# Tuning a minibinder, one design at a time

The target is a gamma-glutamylcyclotransferase AIG2-like domain-containing protein from Bordetella.

Target sequence: MDTYVFVYGTLRRGEINDLAAAAARAGLPAPEYAGAAQLRGRLYDFGDWPGLLPDPDGLPVTGDVYRIDPALLPMMDAIEEYDPAGGSCFVRRRLRLAVAGRELDCYYYPIDPAHIGDAIRTEATDWITHRKSRQG

Starting minibinder: QKLSYKEQIEIFIERFEDAYFEFEEEAEEAEDEGERKRAKREKRIAKVFYSFLKAVSDRKMSEESLEALANFVLFLLKRRGSKLFLLLLERQE

Backbone model:
């Protein structure tokens, strides 16, 4: 069974936690790009990173889907500081996404609603575009 | 005898395991919520980095890849301002 991940923020290409760069630095196999996808939700701005809360009435948030060696999941958990026992700001979840005309079961890291705090809800649908427009 | 990078990663794993229990105790003994939250975050970082390194340490990796992994761990911890960064760095002299 192939492993897929959906990334919407700092793990995207060219962002600070670029998944391919992180995998290379960790000595792990490179992720393979599977395509773009959209997930309806609310994108929150924490300054240096986003938090996505899925919401069927939300905006179509853009992300990228990669096929990965499952060994990258512990690396991504470490980057996101995800604790399956609870209490973490981001959590690993599964969702089904339409990617290049196929439905794929993907892991992703939405924000736990309890940890949104004072983050600014945006009307952005793409973290990279949003981040660059702020830093001009 | 000089430590291999594989042995250095194993030391990192041991340090994360020890730190997890130290931060767990610190969180239980914390007198205010700020101290408790910081200790719980450090405990979580130790746990997830331990799990990460354990998962990858069973793979066959070159010395160059192991060196990169060790530096990557330090980079991530430094960027977070984690107490674990200084803990691991002390062995580097």
């Amino acid at each position: 069974m192939d492993t897929y991940v959906f990334v919407y923020g700092t793990l995207r290409r060219g962002e600070i936690n670029d998944l391919a760069a992180a995998a290379a630095r960790a000595g792990l196999p490179a992720p393979e790009y599977a395509g773009a996808a959209q997930l309806r939700g609310r994108l929150y701005d924490f300054g240096d990173w986003p938090g996505l809360l899925p919401d069927p009435d939300g905006l179509p948030v853009t992300g990228d889907v990669y096929r990965i060696d499952p060994a990258l999941l512990p690396m991504m958990d470490a980057i996101e500081e995800y604790d399956p026992a609870g209490g973490s700001c981001f959590v690993r979840r599964r969702l089904r996404l339409a990617v290049a005309g196929r439905e794929l079961d993907c892991y992703y890291y939405p924000i736990d609603p309890a940890h949104i705090g004072d983050a600014i809800r945006t009307e952005a649908t793409d973290w990279i575009t949003h981040r660059k427009s702020r830093q001009g | 005898q000089k430590l291999s990078y594989k042995e250095q990663i194993e030391i990192f794993i041991e340090r994360f395991e020890d730190a997890y229990f130290e931060f767990e105790e610190e969180a239980e003994e914390a007198e205010d919520e700020g101290e408790r939250k910081r200790a719980k975050r450090e405990k979580r970082i130790a746990k997830v980095f331990y799990s990460f390194l354990k998962a990858v340490s069973d793979r066959k990796m070159s010395e160059e890849s192991l060196e990169a992994l060790a530096n990557f761990v330090l980079f991530l911890l430094k960027r977070r301002g984690s107490k674990l960064f200084l803990l691991l760095l002390e062995r580097q002299e």

Every structure here comes from a model, and every effect on binding is predicted from those structures rather than measured.

## Design 1: F72D

F72, on the binder's third helix, nestles against the target's A22, R25, A26 and M75. With aspartate in its place, predicted binding is far weaker than for the starting design, our first baseline. The mutant cannot be placed reliably on the target. Most likely, a small charged group is a poor substitute for a ring on this largely nonpolar patch.

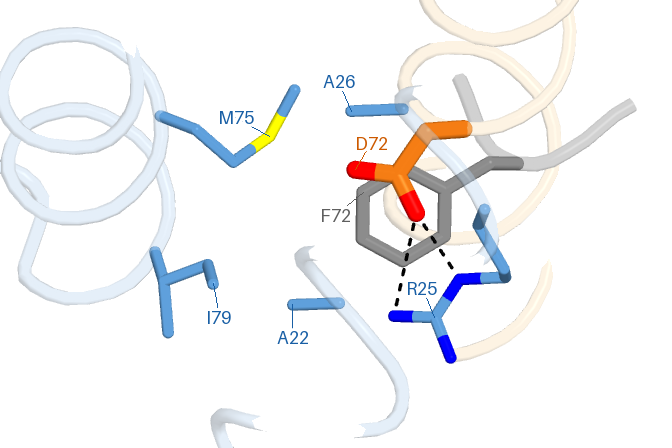
F72D, with the old side chain in gray, the new one in orange and target residues A22, R25, A26, M75 and I79 in blue. Only one of the repeated predictions is pictured each time, with dashes for its possible hydrogen bonds; the discussion ignores those that don't recur across predictions.

## Design 2: L76R

The binder's L76 only grazes target N17 and I79. The arginine version underperforms badly in silico. R76 hydrogen-bonds to N17 and leans on I79, but contacts shift elsewhere, with binder R44 and K47 losing some packing. Fitting a long, charged side chain here may disturb the wider interface.

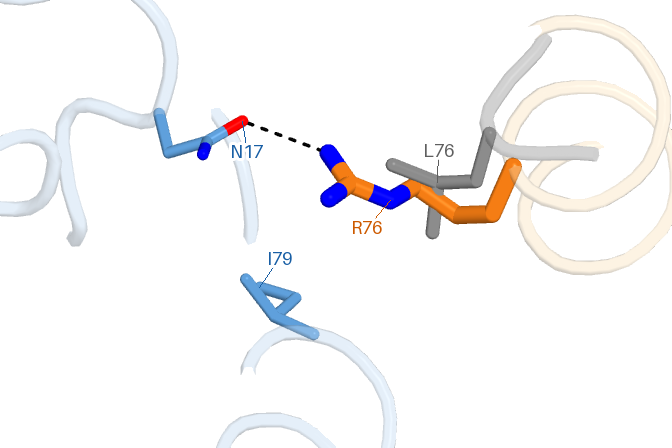
L76R beside target N17 and I79.

## Design 3: F49I + A68F

Binder F49 rests on target A78, while binder A68 just brushes target R25. The double mutant is expected to be a much weaker binder. It yields no trustworthy arrangement of the complex, so either the lost ring at 49 or the added bulk at 68 could be responsible.

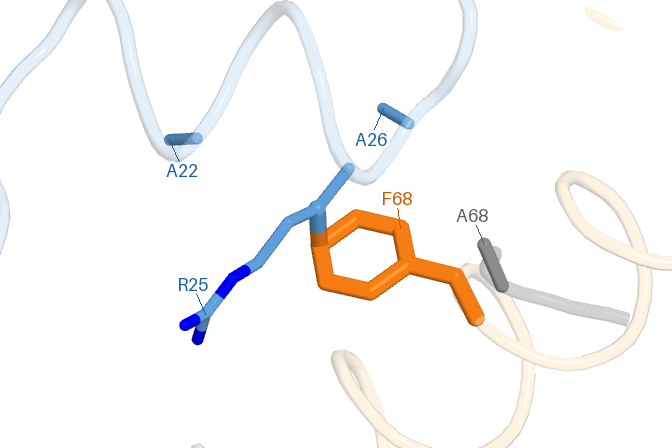
A68F near target A22, R25 and A26.

## Design 4: R44K + K47M + L69I

Binder R44 lies against target E81, D83 and S88 and hydrogen-bonds to E81's backbone, while K47 forms a salt bridge with D83. Binder L69 touches target A26 and shares a backbone hydrogen bond with R25.

By the score, this design is far inferior. All three replacements make only glancing contact, and binder I45 and F52 lose packing too. The interface seems to loosen broadly, with no single mutation identifiable as the cause.

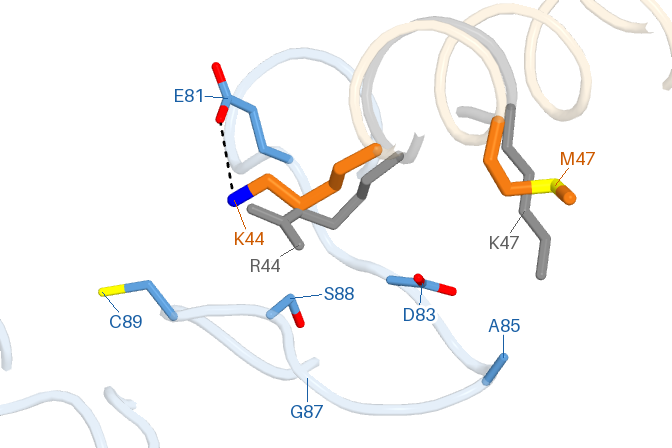
R44K + K47M facing target E81, D83, S88 and their neighbors.

## Design 5: V48A

V48, on the binder's second helix, sits against target A78. Trimmed to alanine, the design outperforms the baseline in silico and takes its place. A48 still reaches A78, although the hydrogen bonds from binder R44 and L69 to the target backbone disappear. The contacts show no obvious gain; perhaps a smaller side chain relieves crowding.

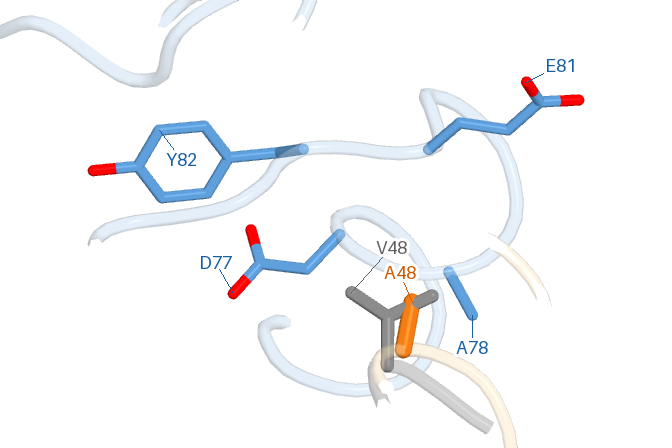
V48A opposite target D77, A78, E81 and Y82.

## Design 6: I45R + S51W

Binder I45 lies along target E81, and binder S51 skims target P74. Predicted binding is much weaker after these mutations. R45 makes a salt bridge with E81, but binder R41 loses its own, suggesting that the arginines compete for one partner. W51 finds no lasting contact, and its share of the loss is unclear.

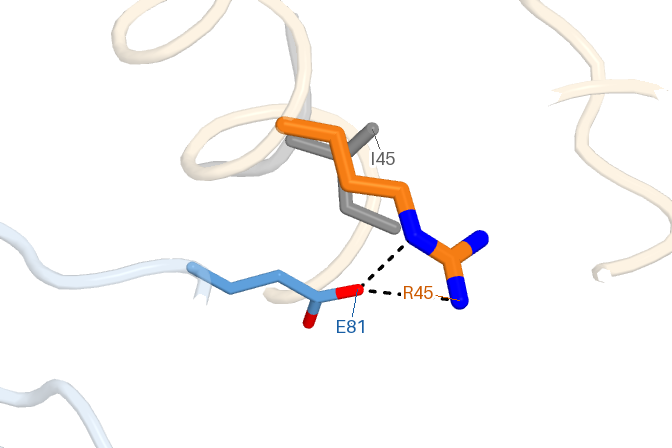
I45R next to target E81.

## Design 7: R44L + V56Y

In the baseline, binder R44 contacts target D83 and S88, and binder V56 meets target L28. This pair underperforms by a wide margin in silico.

Both replacements keep those partners, and Y56 adds target A71 and P74, including a hydrogen bond to A71's backbone. However, binder A48 loses target A78. The tyrosine may prop the helix away, or leucine may suit the acidic loop less well than arginine.

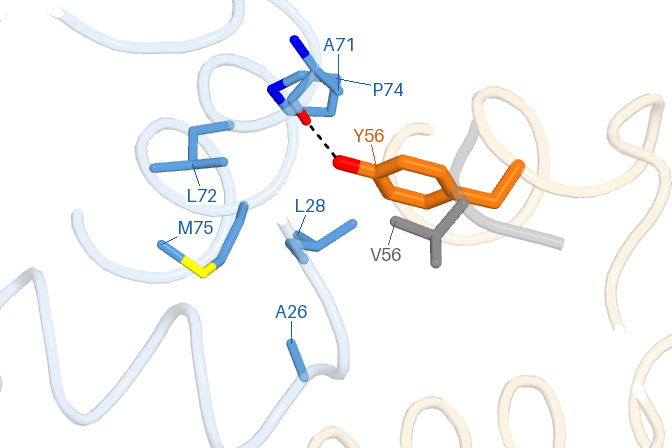
V56Y among target residues including L28, A71 and P74.

## Design 8: A48I

Binder A48 touches target A78. With isoleucine here, the design is expected to be a far weaker binder. I48 spreads across target A78, E81, Y82 and D83, while binder R44 loses target S88. The predictions favor alanine over both valine and isoleucine, which suggests a tight spot where extra contacts reflect crowding.

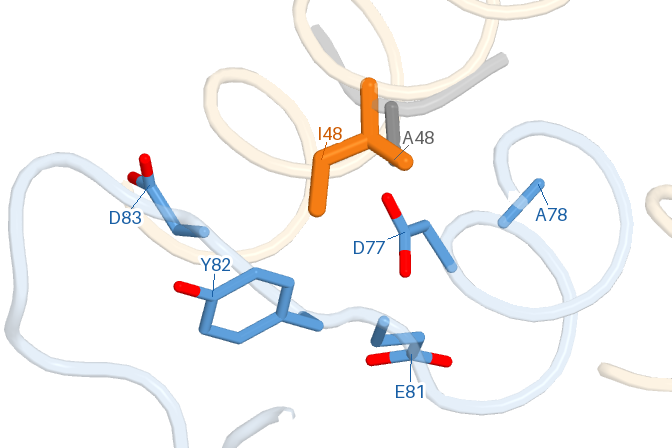
A48I with target D77, A78, E81, Y82 and D83.

## Design 9: R41K + L69M

Binder R41 forms a salt bridge with target E81, and binder L69 rests against target A26. The mutant is inferior by the score. K41 keeps the bridge, and M69 extends from A26 to target L28, which binder V56 no longer touches. Methionine may merely displace a neighbor, or lysine may hold the glutamate less well.

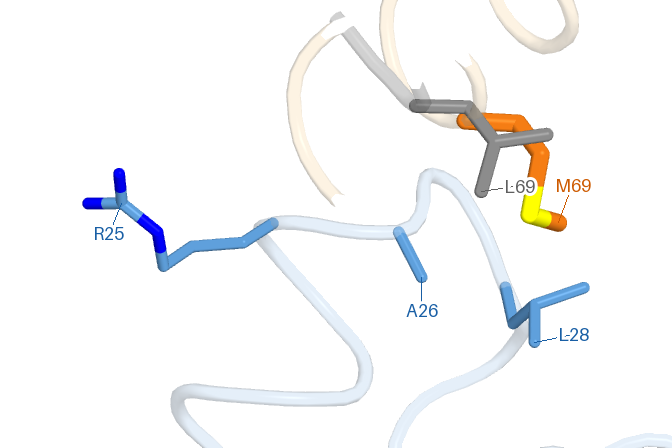
L69M alongside target R25, A26 and L28.

## Design 10: R41K + M61H + R80H

Binder R41 and R80 both pair with the charge of target E81, and R80 also hydrogen-bonds to target I79's backbone. Binder M61 lightly brushes target A26 and G27. Predicted binding turns out far weaker.

K41 now hardly reaches E81, H61 stays peripheral, and H80 hydrogen-bonds to E81 and target A78's backbone. Binder R79 also loses its hydrogen bonds to target I16 and N17. Giving up the salt bridges to E81 is plausibly part of the cost.

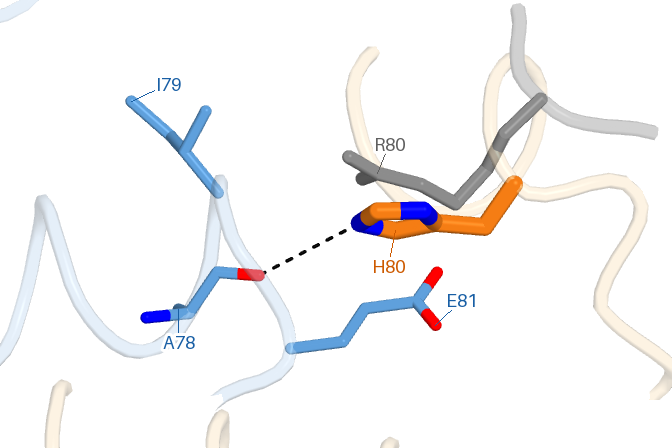
R80H near target A78, I79 and E81.

## Design 11: I11L + I13A + V56I

I11 and I13, on the binder's first helix, have no consistent contact with the target, whereas V56 touches target L28. The combination is superior by the score and becomes the baseline, with V48A retained.

I56 still meets L28, L11 and A13 remain off the interface, and binder L76 now settles against target I79. A subtle improvement in fit is possible, but it cannot be assigned to one mutation.

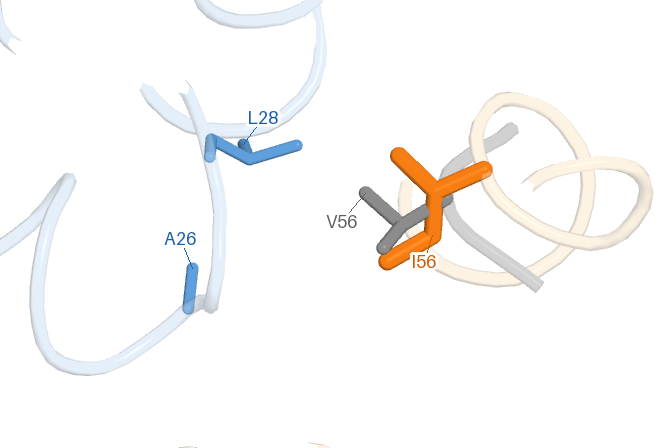
V56I beside target A26 and L28.

## Design 12: R59S + R80K + L88I

Binder R59 leans on target L28, R80 engages target E81 and the backbone of I79, and L88, on the fourth helix, has no regular partner in the target. This design is expected to be a weaker binder.

K80 preserves arginine's interactions and adds packing against I79, while neither S59 nor I88 holds on to the target. That makes the shortened residue 59 a reasonable suspect, though it is not tested alone.

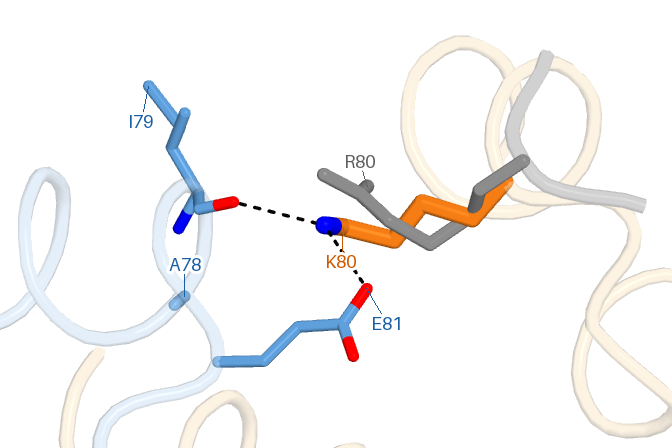
R80K with target A78, I79 and E81.

## Design 13: R41H + F75D

Binder R41 has its salt bridge to target E81, and binder F75 lies against target R25. The mutant underperforms the baseline in silico. H41 touches and hydrogen-bonds to E81, and D75 forms a salt bridge with R25. The new charge pair apparently fails to repay the loss of the old one and of the aromatic packing.

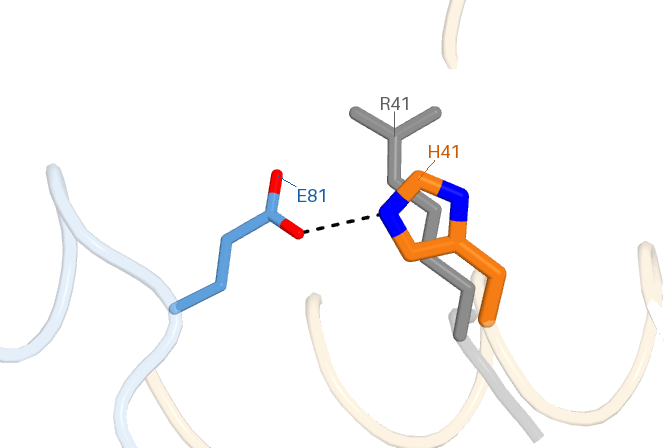
R41H facing target E81.

## Design 14: S57D

S57, on the binder's second helix, makes no persistent contact with the target. Changing it to aspartate leaves predicted binding much weaker. D57 makes none either, but binder R59, L69 and L76 lose their packing against target L28, A26 and I79, respectively. The effect looks indirect: aspartate near a helix's C-terminal end is generally unfavorable and may unsettle the binder's shape.

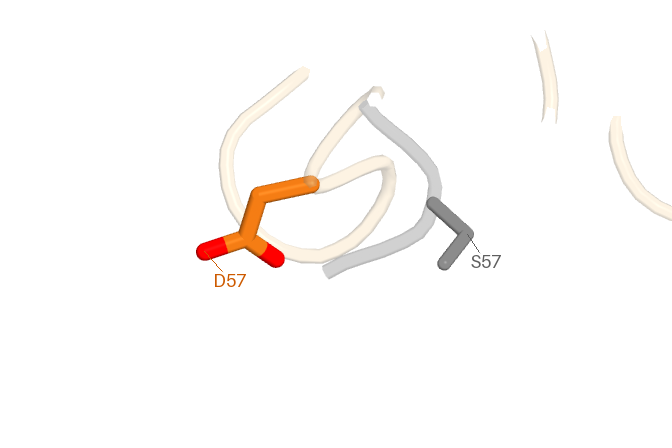
S57D, with the old binder overlaid on the new pose and no target residue close enough to draw.

## Design 15: A68K + R80K

Binder A68 has only a passing contact with target R25, while R80 bonds to target E81 and the backbone of I79. With both lysines, predicted binding is stronger, and the pair joins the baseline.

K68 reaches target G27. K80 keeps the salt bridge and hydrogen bond while fitting against I79 and E81, and target L28 now meets binder F52 instead of R59. R80K also appeared in design 12, which underperformed, so it is no guarantee of improvement; either lysine, or both, may help here.

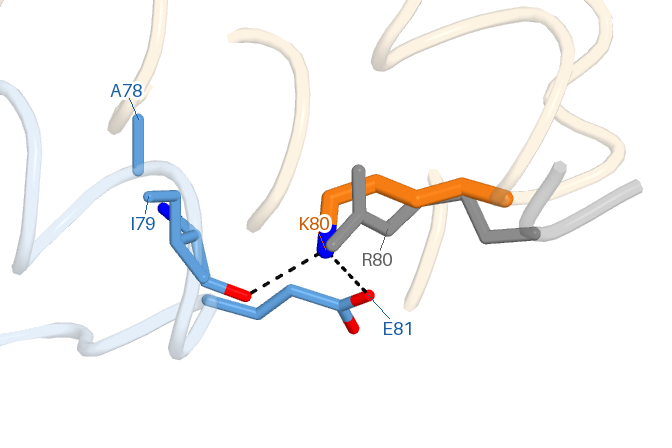
R80K next to target A78, I79 and E81.

## Design 16: F52I

Binder F52 spans target L28, P74, M75 and A78. The isoleucine variant is greatly inferior by the score. I52 retains only P74 and M75, and although binder I56 picks up L28, R44, K47 and K80 each lose some packing. This hydrophobic patch probably needs the breadth of a ring.

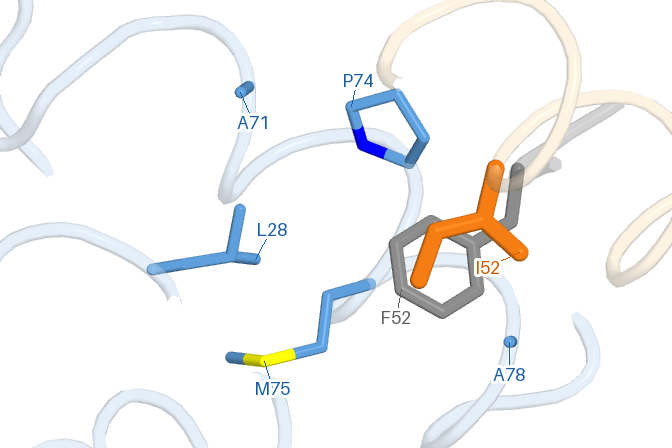
F52I amid target L28, A71, P74, M75 and A78.

## Design 17: R41H + S65T

Binder R41 pairs with target E81, and binder S65 sits at the fringe of target A26 and G27. The result is expected to be a much weaker binder. Neither H41 nor T65 keeps a stable contact. Binder R44 switches to E81 from target D83 and G87, and F52 loses target L28. R44 may be covering for the missing charge at the expense of its own contacts, though S65T could also contribute.

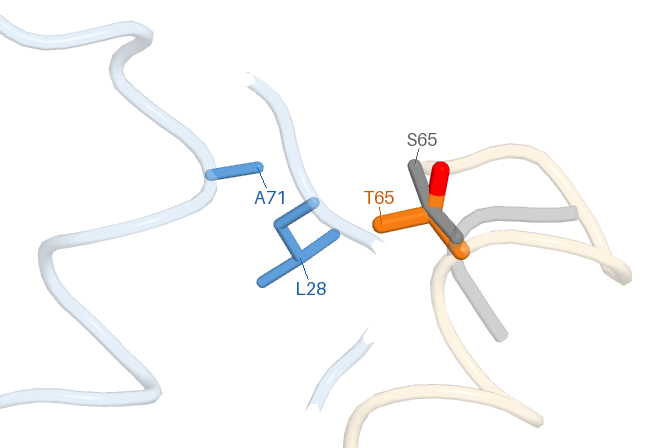
S65T with target L28 and A71, the old binder overlaid on the new pose.

## The final design

Design 15 is the best overall, carrying I11L + I13A + V48A + V56I + A68K + R80K. It far outperforms the starting design in silico, and its interface is predicted with confidence.

Final sequence: QKLSYKEQIELFAERFEDAYFEFEEEAEEAEDEGERKRAKREKRIAKAFYSFLKAISDRKMSEESLEKLANFVLFLLKRKGSKLFLLLLERQE

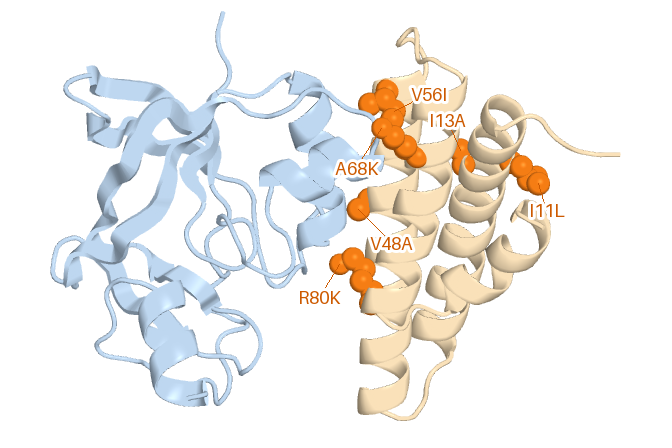
The final complex, with the target pale blue, the binder pale orange and side chains that differ from the start as orange spheres.

## What this target wants

The predictions favor a hydrophobic center built from the binder's second and third helices. Aromatic F52 covers target L28, P74, M75 and A78, and F72 covers A22, R25, A26 and M75; the single mutation tried at each was very costly. Binder F49, A55, L69, F75 and L76 supply surrounding nonpolar contacts, and position 48, opposite target A78, does best when small.

Around that center, the favored side chains are long and positive. Binder R41 and K80 pair with target E81, K47 with D83, and R59 with D69. Binder R44 lies along the target's D83–S88 loop, and R79 hydrogen-bonds to target I16 and N17. Evidence for these is less direct, resting on modelled contacts and combined mutations.

The predictions argue against aspartate at binder positions 57 or 72, arginine at 76, branched side chains at 48, and combinations that strip positive charge from around target E81 and D83. Extra contacts alone are a poor guide, since several designs gain them locally while losing others across the interface.